# Shaping a minibinder for a DUF7344 protein

The starting design is a 68-residue, three-helix minibinder set against a DUF7344 domain-containing protein from Haladaptatus. Its first and third helices lean on the target's C-terminal helix, while its second reaches across to a helix nearer the target's N-terminus.

Target sequence: MFGRLFGRQPVSSPIHLSRDELFNLCRVERRRHAITIMADVEDVIPMRTLVDEVTSREFGPDWTTNQRTTVYTTFYQQHVSILDDADVLSAPDGPSGSLYPEANAEPLAELLSFIETISD

Starting design: LSEKDENALRILADNPEYLEAFLDIIRDRLAATTTTTTTTTTTTTTTTLDEAIDKLIAYLKDYFGDDW

Folding the sequences together gives this model.
């Protein structure tokens, strides 16, 4: 079993993106980090916590306030809505509120992990 | 092969149109990795799209192999 839904239904829609949507979503390193993080979220993550984790992955544990502010701004302005549109997360309270993982987070994170395996 | 890698292979098998996007992401990642290491233009810095494709084919054979 693939650890999703069962039965004759091939998959309960692990990904509903066109080829072009997948590429545009995943071509940005910052969004790739967010996808990986959202796949590990069980219930909810505050957007500020997501930003902190992405900043750490992009710039390392010694990131600066300036680096964090840049990441926060891009998530507030762009990335949260892009990820919401791609069903990676939902932001019912707005881009700076609580973020909930959605159906595409896990399968996309698995693809991205495999990319690292092949590329290394 | 890890469990996550097996899941990725299944996703690509179920959605063959993603293969091209997957390879394009790999190409972009490899290009970023190799920009600073070519002081003498060694051929080894081209873990190229060709090598990534070969690894992908090897993983598919190993996963789907003769056993399925």
């Amino acid at each position: 079993m693939f650890g999703r839904l069962f039965g004759r239904q091939p998959v309960s829609s692990p990904i509903h993106l066109s080829r072009d949507e997948l590429f545009n979503l995943c071509r940005v390193e910052r969004r790739r980090h967010a996808i990986t993080i959202m796949a590990d979220v069980e219930d909810v993550i505050p957007m500020r916590t997501l930003v902190d984790e992405v900043t750490s992955r992009e710039f390392g544990p010694d990131w600066t306030t300036n680096q964090r502010t840049t990441v926060y701004t891009t998530f507030y302005q762009q990335h949260v809505s892009i990820l919401d549109d791609a069903d990676v997360l939902s932001a019912p309270d707005g881009p700076s509120g609580s973020l909930y993982p959605e159906a595409n987070a896990e399968p996309l994170a698995e693809l991205l992990s495999f990319i690292e395996t092949i590329s290394d | 092969l890890s469990e996550k890698d097996e899941n990725a292979l299944r996703i690509l098998a179920d959605n063959p149109e993603y293969l091209e996007a997957f390879l394009d992401i790999i190409r972009d990642r490899l290009a970023a990795t190799t920009t600073t290491t070519t002081t003498t233009t060694t051929t080894t810095t081209t873990t190229t799209l060709d090598e990534a494709i070969d690894k992908l084919i090897a993983y598919l054979k190993d996963y789907f192999g003769d056993d399925w």

All structures here are computed, and every verdict on binding comes from a predicted interface score, not a measurement.

## Along the target's C-terminal helix

What does R29M+A52I+Y59H do to the starting design? It is expected to enhance affinity and becomes the running best. Binder Arg29 met the target's Glu116 and formed a salt bridge with its Asp120; Met29 instead rests on target Arg32 and Ile115. The binder's Ile52 reaches target Ile118 and Ser119, where alanine only grazed Ile118, while His59 keeps the tyrosine's contact with target Phe114 but not Ile118. Added nonpolar packing may outweigh the lost charge pair.

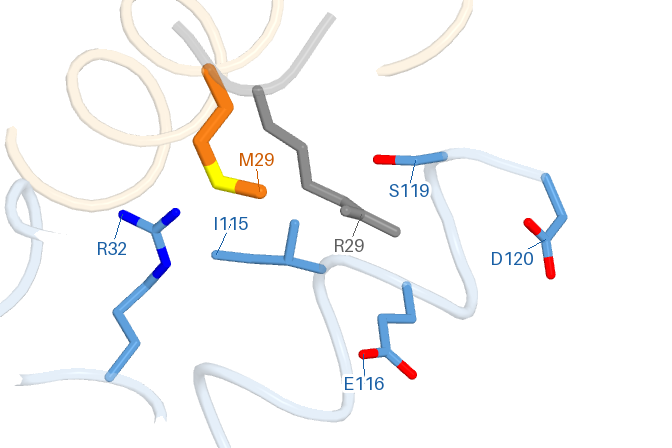
R29M near target Arg32, Ile115, Glu116 and Asp120, with the old side chain gray, the new one orange and target residues blue. Throughout, dashed lines are the polar contacts of just the one model drawn; the discussion ignores those that don't recur across predictions.

How does N15L+F22W+I25S compare with the running best? The predicted loss is large, and no reliable placement emerges. Binder Phe22 sat among the target's Leu111, Phe114, Ile115 and Ile118, and Ile25 covered target Phe23 and Cys26. Tryptophan may crowd the first patch while serine underfills the second. The binder's loop residue Asn15 had no lasting contact.

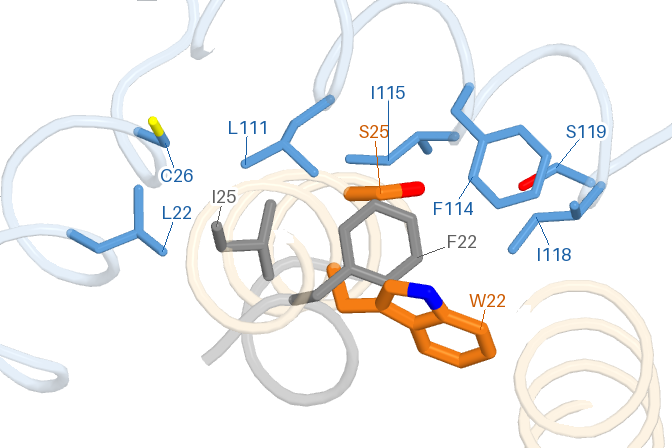
F22W and I25S laid onto the earlier pose, near target Cys26, Leu111, Phe114 and Ile115.

What follows from D14M+F22I+L56Q? The modelled interface deteriorates. The binder shifts, and its Ile22 holds only target Ile115 from the patch phenylalanine spanned. Binder Gln56 trades packing on target Phe114 for a hydrogen bond to the Ile118 backbone. Met14 finds the target's Ser12 to Pro14, apparently too little compensation.

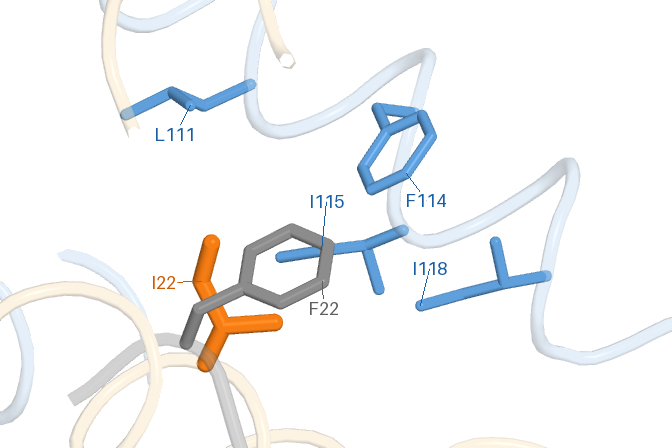
F22I beside target Leu111, Phe114, Ile115 and Ile118.

How does A8V+F22Y+F64Y fare? It is far inferior by the score, with no dependable pose. Binder Ala8 lay against target Leu111 and Phe114, perhaps too closely for a branched side chain, and Tyr22 would bring a hydroxyl into nonpolar surroundings. Binder Phe64 had no regular target partner.

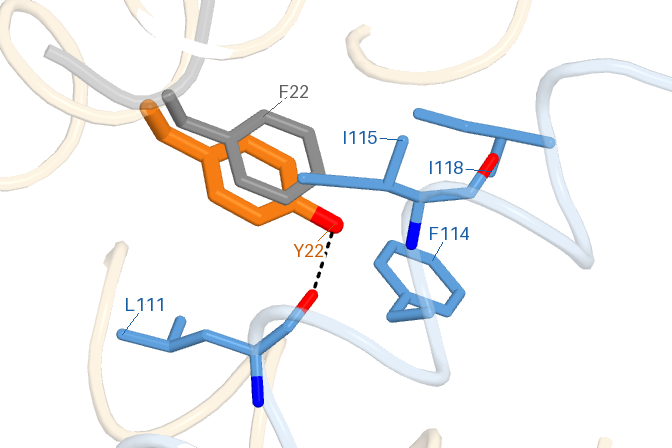
F22Y among target Leu111, Phe114, Ile115 and Ile118.

Where does D14H+F22K+I25L leave the design? It is expected to reduce affinity sharply, and the docking becomes uncertain. Lysine at binder position 22 would put a charge in the target's hydrophobic patch. That seems likelier to matter than the conservative edit at 25 or the edit at non-contacting 14, though neither is cleared.

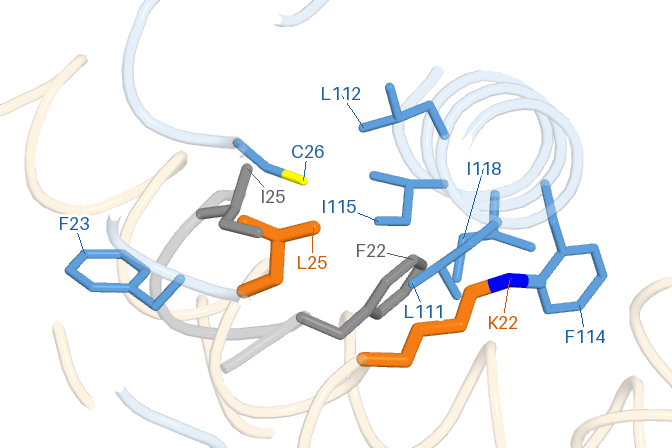
F22K and I25L near target Phe23, Cys26, Leu111, Phe114 and Ile115.

What comes of I25M+K55T+F64M? The result is a predicted loss. Binder Met25 meets target Phe23 and Cys26 as isoleucine did, and position 64 stays out of contact. The shorter Thr55 still touches target Ile118 but lacks lysine's hydrogen bond to the Asp120 backbone, a possible cause.

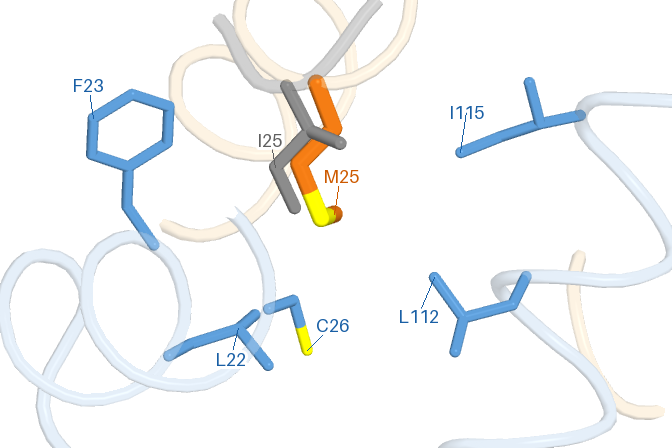
I25M facing target Leu22, Phe23, Cys26 and Ile115.

## The faces of binder helices 1 and 2

What is the effect of L9N+E17R? The modelled interface deteriorates badly, leaving no credible pose. Binder Leu9 lay on target Phe114, and Glu17 on target Arg19. Asparagine offers the ring little hydrophobic surface, and arginine would set like charges together.

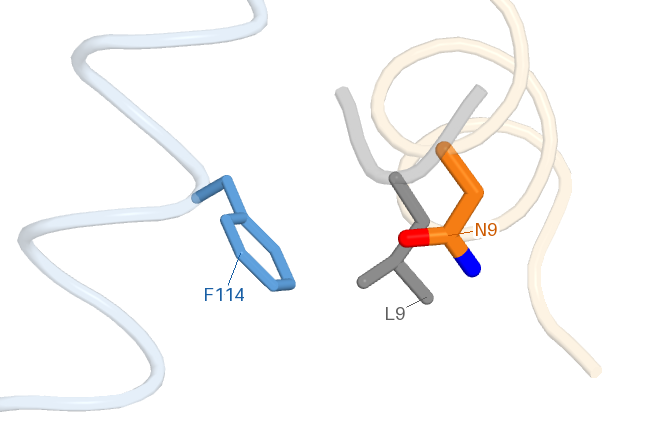
L9N next to target Phe114.

How does D5G+I26L+M29F turn out? A steep predicted loss follows, and the binder cannot be placed with confidence. Glycine removes binder Asp5's hydrogen bond to target Thr117 and its contact with Phe114, and may loosen helix 1. The other edits reshape side chains that both rested on target Ile115.

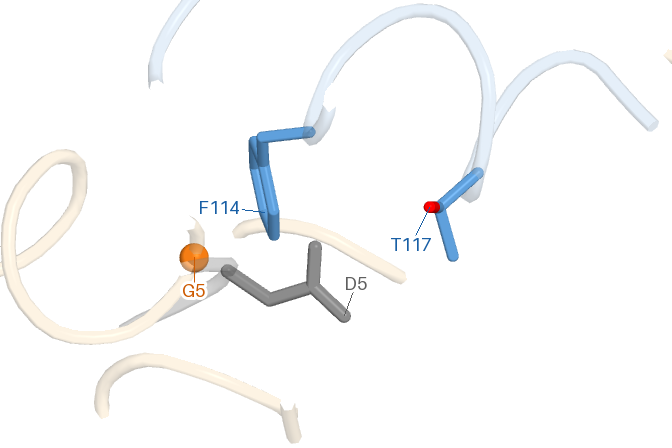
D5G near target Phe114 and Thr117.

And A8M+I25W+D28L? This step is far inferior by the score and yields no trustworthy complex. It adds bulk at binder position 8, against target Leu111 and Phe114, and at 25, against target Phe23 and Cys26. Leucine also cannot reproduce binder Asp28's salt bridge to target Arg27. Crowding is a plausible explanation.

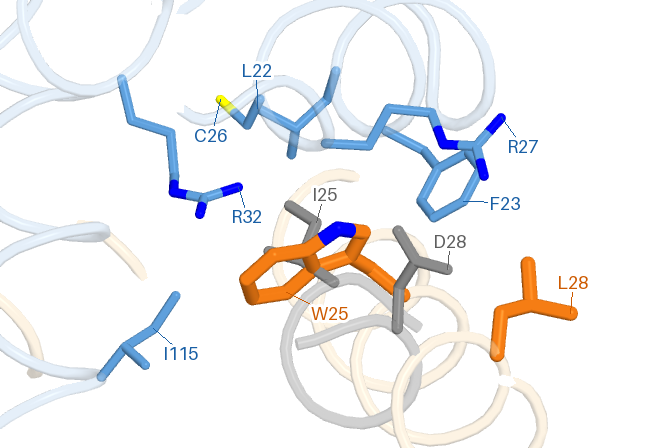
I25W and D28L laid onto the earlier pose, near target Phe23, Cys26, Arg27 and Ile115.

What does L9E+F22L+Y63F bring? Predicted affinity falls steeply, with no settled pose. Binder Leu9 and Phe22 both covered target Phe114, so a charge at one and a smaller side chain at the other probably weaken the same patch. Binder Tyr63 made no consistent contact.

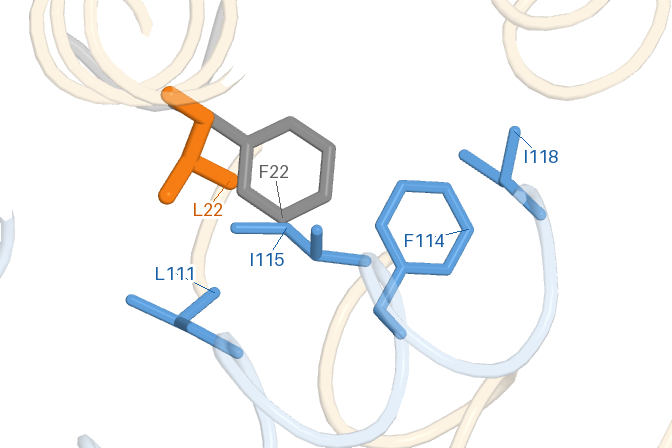
F22L by target Leu111, Phe114, Ile115 and Ile118.

How does K4R+A21L rank? It is much inferior by the score, and its position on the target is unresolved. Binder Lys4 touched target Glu110, and arginine preserves its charge. Binder Ala21 was tucked against target Arg19, Leu22 and Phe23, where leucine may not fit.

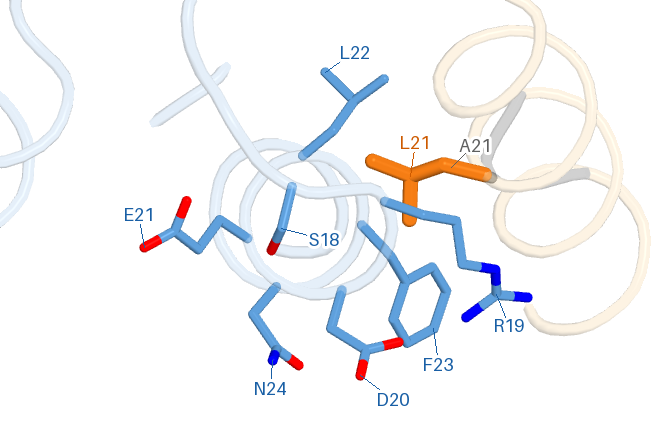
A21L laid onto the earlier pose, against target Arg19, Leu22 and Phe23.

## Around target Glu106 and Arg19

What happens with K4R+D28H+E51R? The modelled interface improves, and these edits carry forward. Binder Arg4 keeps target Glu110 and adds a salt bridge to Glu106. His28 exchanges aspartate's salt bridge with target Arg27 for packing and a backbone hydrogen bond there, while binder Arg51, replacing a non-contacting glutamate, brushes the target's C-terminus. K4R is evidently tolerable, casting suspicion on A21L in the previous step.

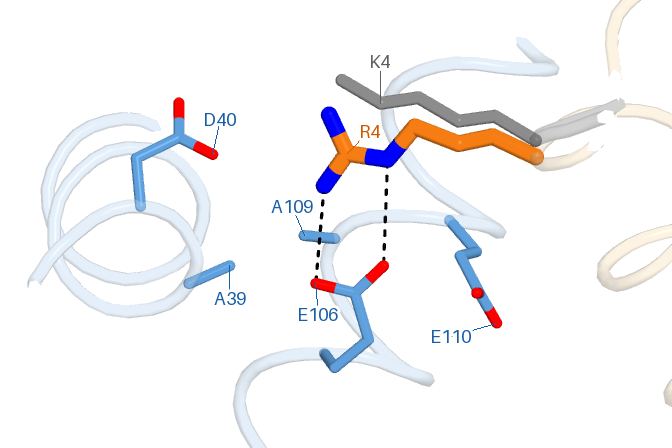
K4R near target Glu106 and Glu110.

How does R4Q+E20D+D24Y measure up? It is expected to reduce affinity greatly and gives no convincing pose. Neutral glutamine cannot form binder Arg4's salt bridge to target Glu106, and aspartate may be too short to maintain binder Glu20's with target Arg19. Tyrosine also enlarges position 24, which lay on target Phe23.

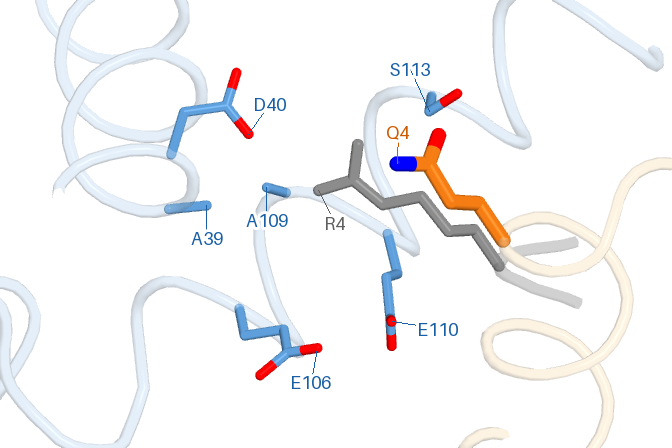
R4Q near target Glu106 and Glu110.

What about Y18H+I25L+I26V? A predicted gain makes this the running best. Binder His18 keeps tyrosine's hydrogen bonds to the backbone of target Ile15 and Leu17, though it stops packing on Leu17. Leu25 stays on target Cys26 and swaps Phe23 for Ile115, which Val26 still touches. Binder His28 now reaches target Phe23, and Glu17 bonds to the target's Arg19 backbone. Helix 2 may seat better, but no single edit can be credited.

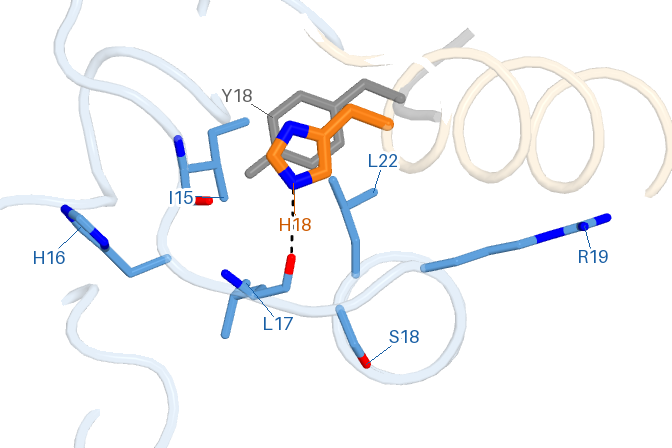
Y18H alongside target Ile15, Leu17, Arg19 and Leu22.

What does A21K+L56F produce? The modelled interface deteriorates severely, and no firm pose remains. Binder Ala21 sat against target Arg19 and Leu22, so lysine brings both bulk and a like charge. Together with A21L, this suggests a tight space, although enlarging binder Leu56 against target Phe114 could also contribute.

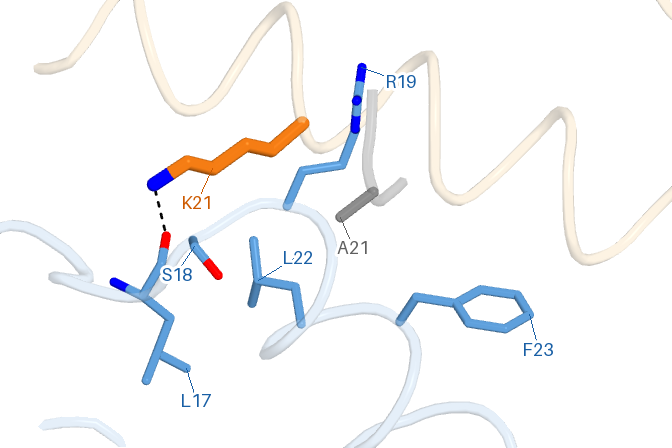
A21K near target Arg19, Leu22 and Phe23.

## The flanks and helix 3

How does I11T+D24Y+K55I perform? It brings a large predicted loss. Binder Ile11 spanned target Ile15, Pro107 and Leu111, whereas the smaller, polar threonine retains only Leu111. Tyr24 touches target Arg19 and Phe23 but forfeits aspartate's salt bridge to Arg19. Ile55 remains on target Ile118, and binder Arg4 loses its bridge to target Glu106. Lost packing and charge pairing probably add up.

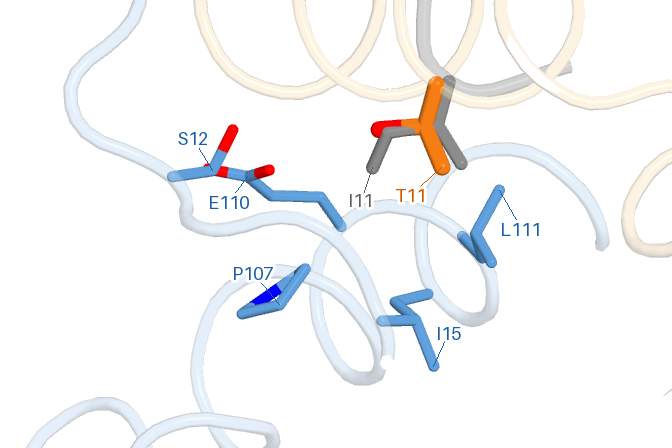
I11T near target Ile15, Pro107 and Leu111.

What does A31D+T48E change? It is superior by the score and becomes the running best. Neither binder position has a steady hold on the target before or after, and binder His59 loses target Phe114. The contacts do not explain this result.

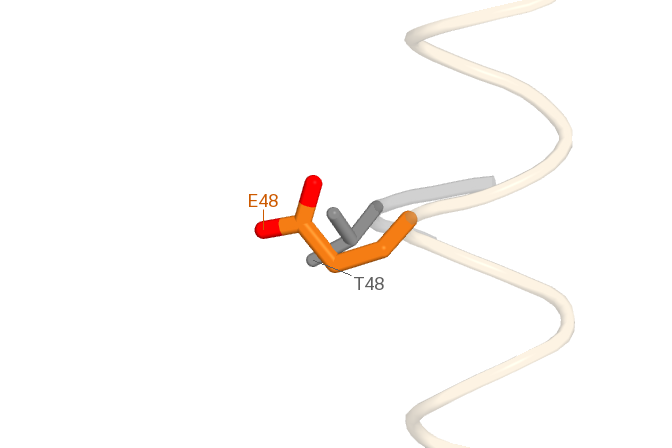
T48E, with no target residue close enough to draw.

What is the verdict on F22L+L49Q+K55R? The step is expected to reduce affinity substantially. Binder Leu22 keeps target Leu111 and Ile115 but misses Phe114, and Arg4 again parts from target Glu106. Binder Arg55 adds a hydrogen bond to the target's Ile118 backbone, His59 regains target Phe114, and position 49 remains out of contact. Those additions seemingly cannot offset the losses.

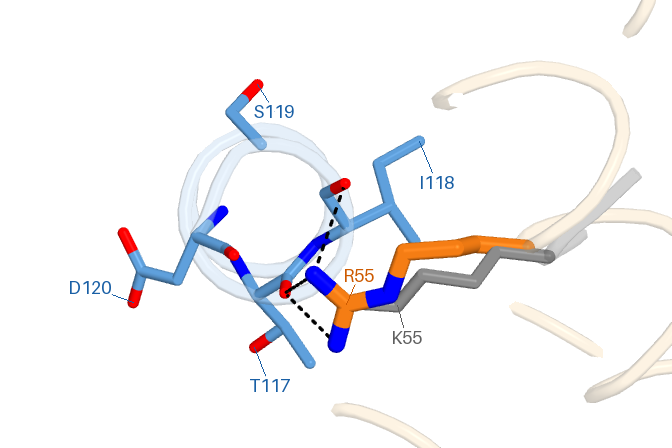
K55R beside target Thr117, Ile118, Ser119 and Asp120.

How does D5V+I11L+V26L come out? It is far inferior by the score, with no reliable docking. Valine cannot make binder Asp5's hydrogen bond to target Thr117. The leucines alter the shapes of binder Ile11, which met target Pro14, Ile15, Pro107 and Leu111, and of Val26, on target Ile115. Hydrophobicity alone appears insufficient.

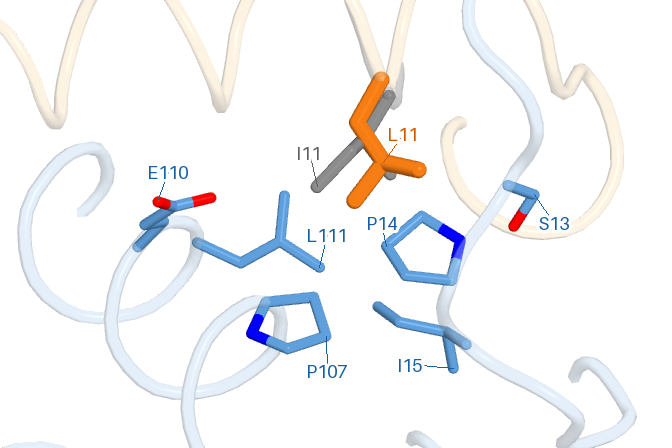
I11L near target Pro14, Ile15, Pro107 and Leu111.

## The interface as a whole

The overall best carries R29M+A52I+Y59H, K4R+D28H+E51R, Y18H+I25L+I26V and A31D+T48E. It is far superior to the start by the score, and its predicted interface is confident.

Final design: LSERDENALRILADNPEHLEAFLDLVRHMLDATTTTTTTTTTTTTTTELDRIIDKLIAHLKDYFGDDW

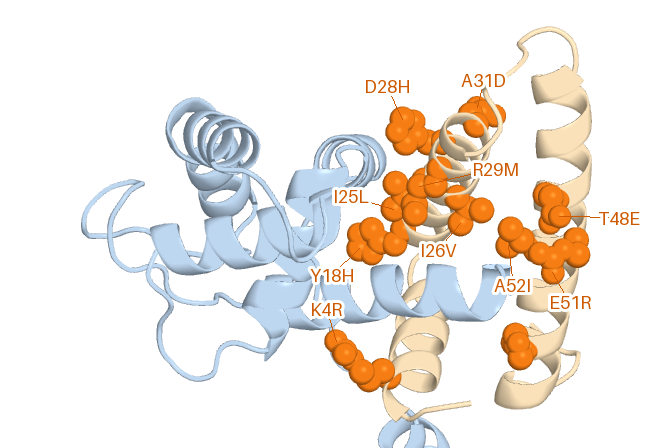
The final complex, target pale blue and binder pale orange, with side chains that differ from the start as orange spheres.

Because edits came in groups, preferences at single positions are inferences. The predictions favor close hydrophobic coverage of the target's Leu111, Phe114, Ile115 and Ile118. On the binder, that means phenylalanine at 22, where every replacement accompanied a predicted loss, supported by Leu9, Ile11, Leu12, Leu25, Val26, Met29, Ile52 and Leu56. Positions 8 and 21 appear to need alanine's small size.

Around that core, the predictions favor matched polar groups: binder Arg4 for target Glu106, binder Glu20 and Asp24 for target Arg19, and binder Asp5 for target Thr117. The binder's His18, His28, Arg51 and Lys55 supply hydrogen bonds to the target backbone. The predictions disfavor charged or polar side chains at binder positions 9 and 22, extra bulk at 8 and 21, leucine at 26, and positive charge facing target Arg19.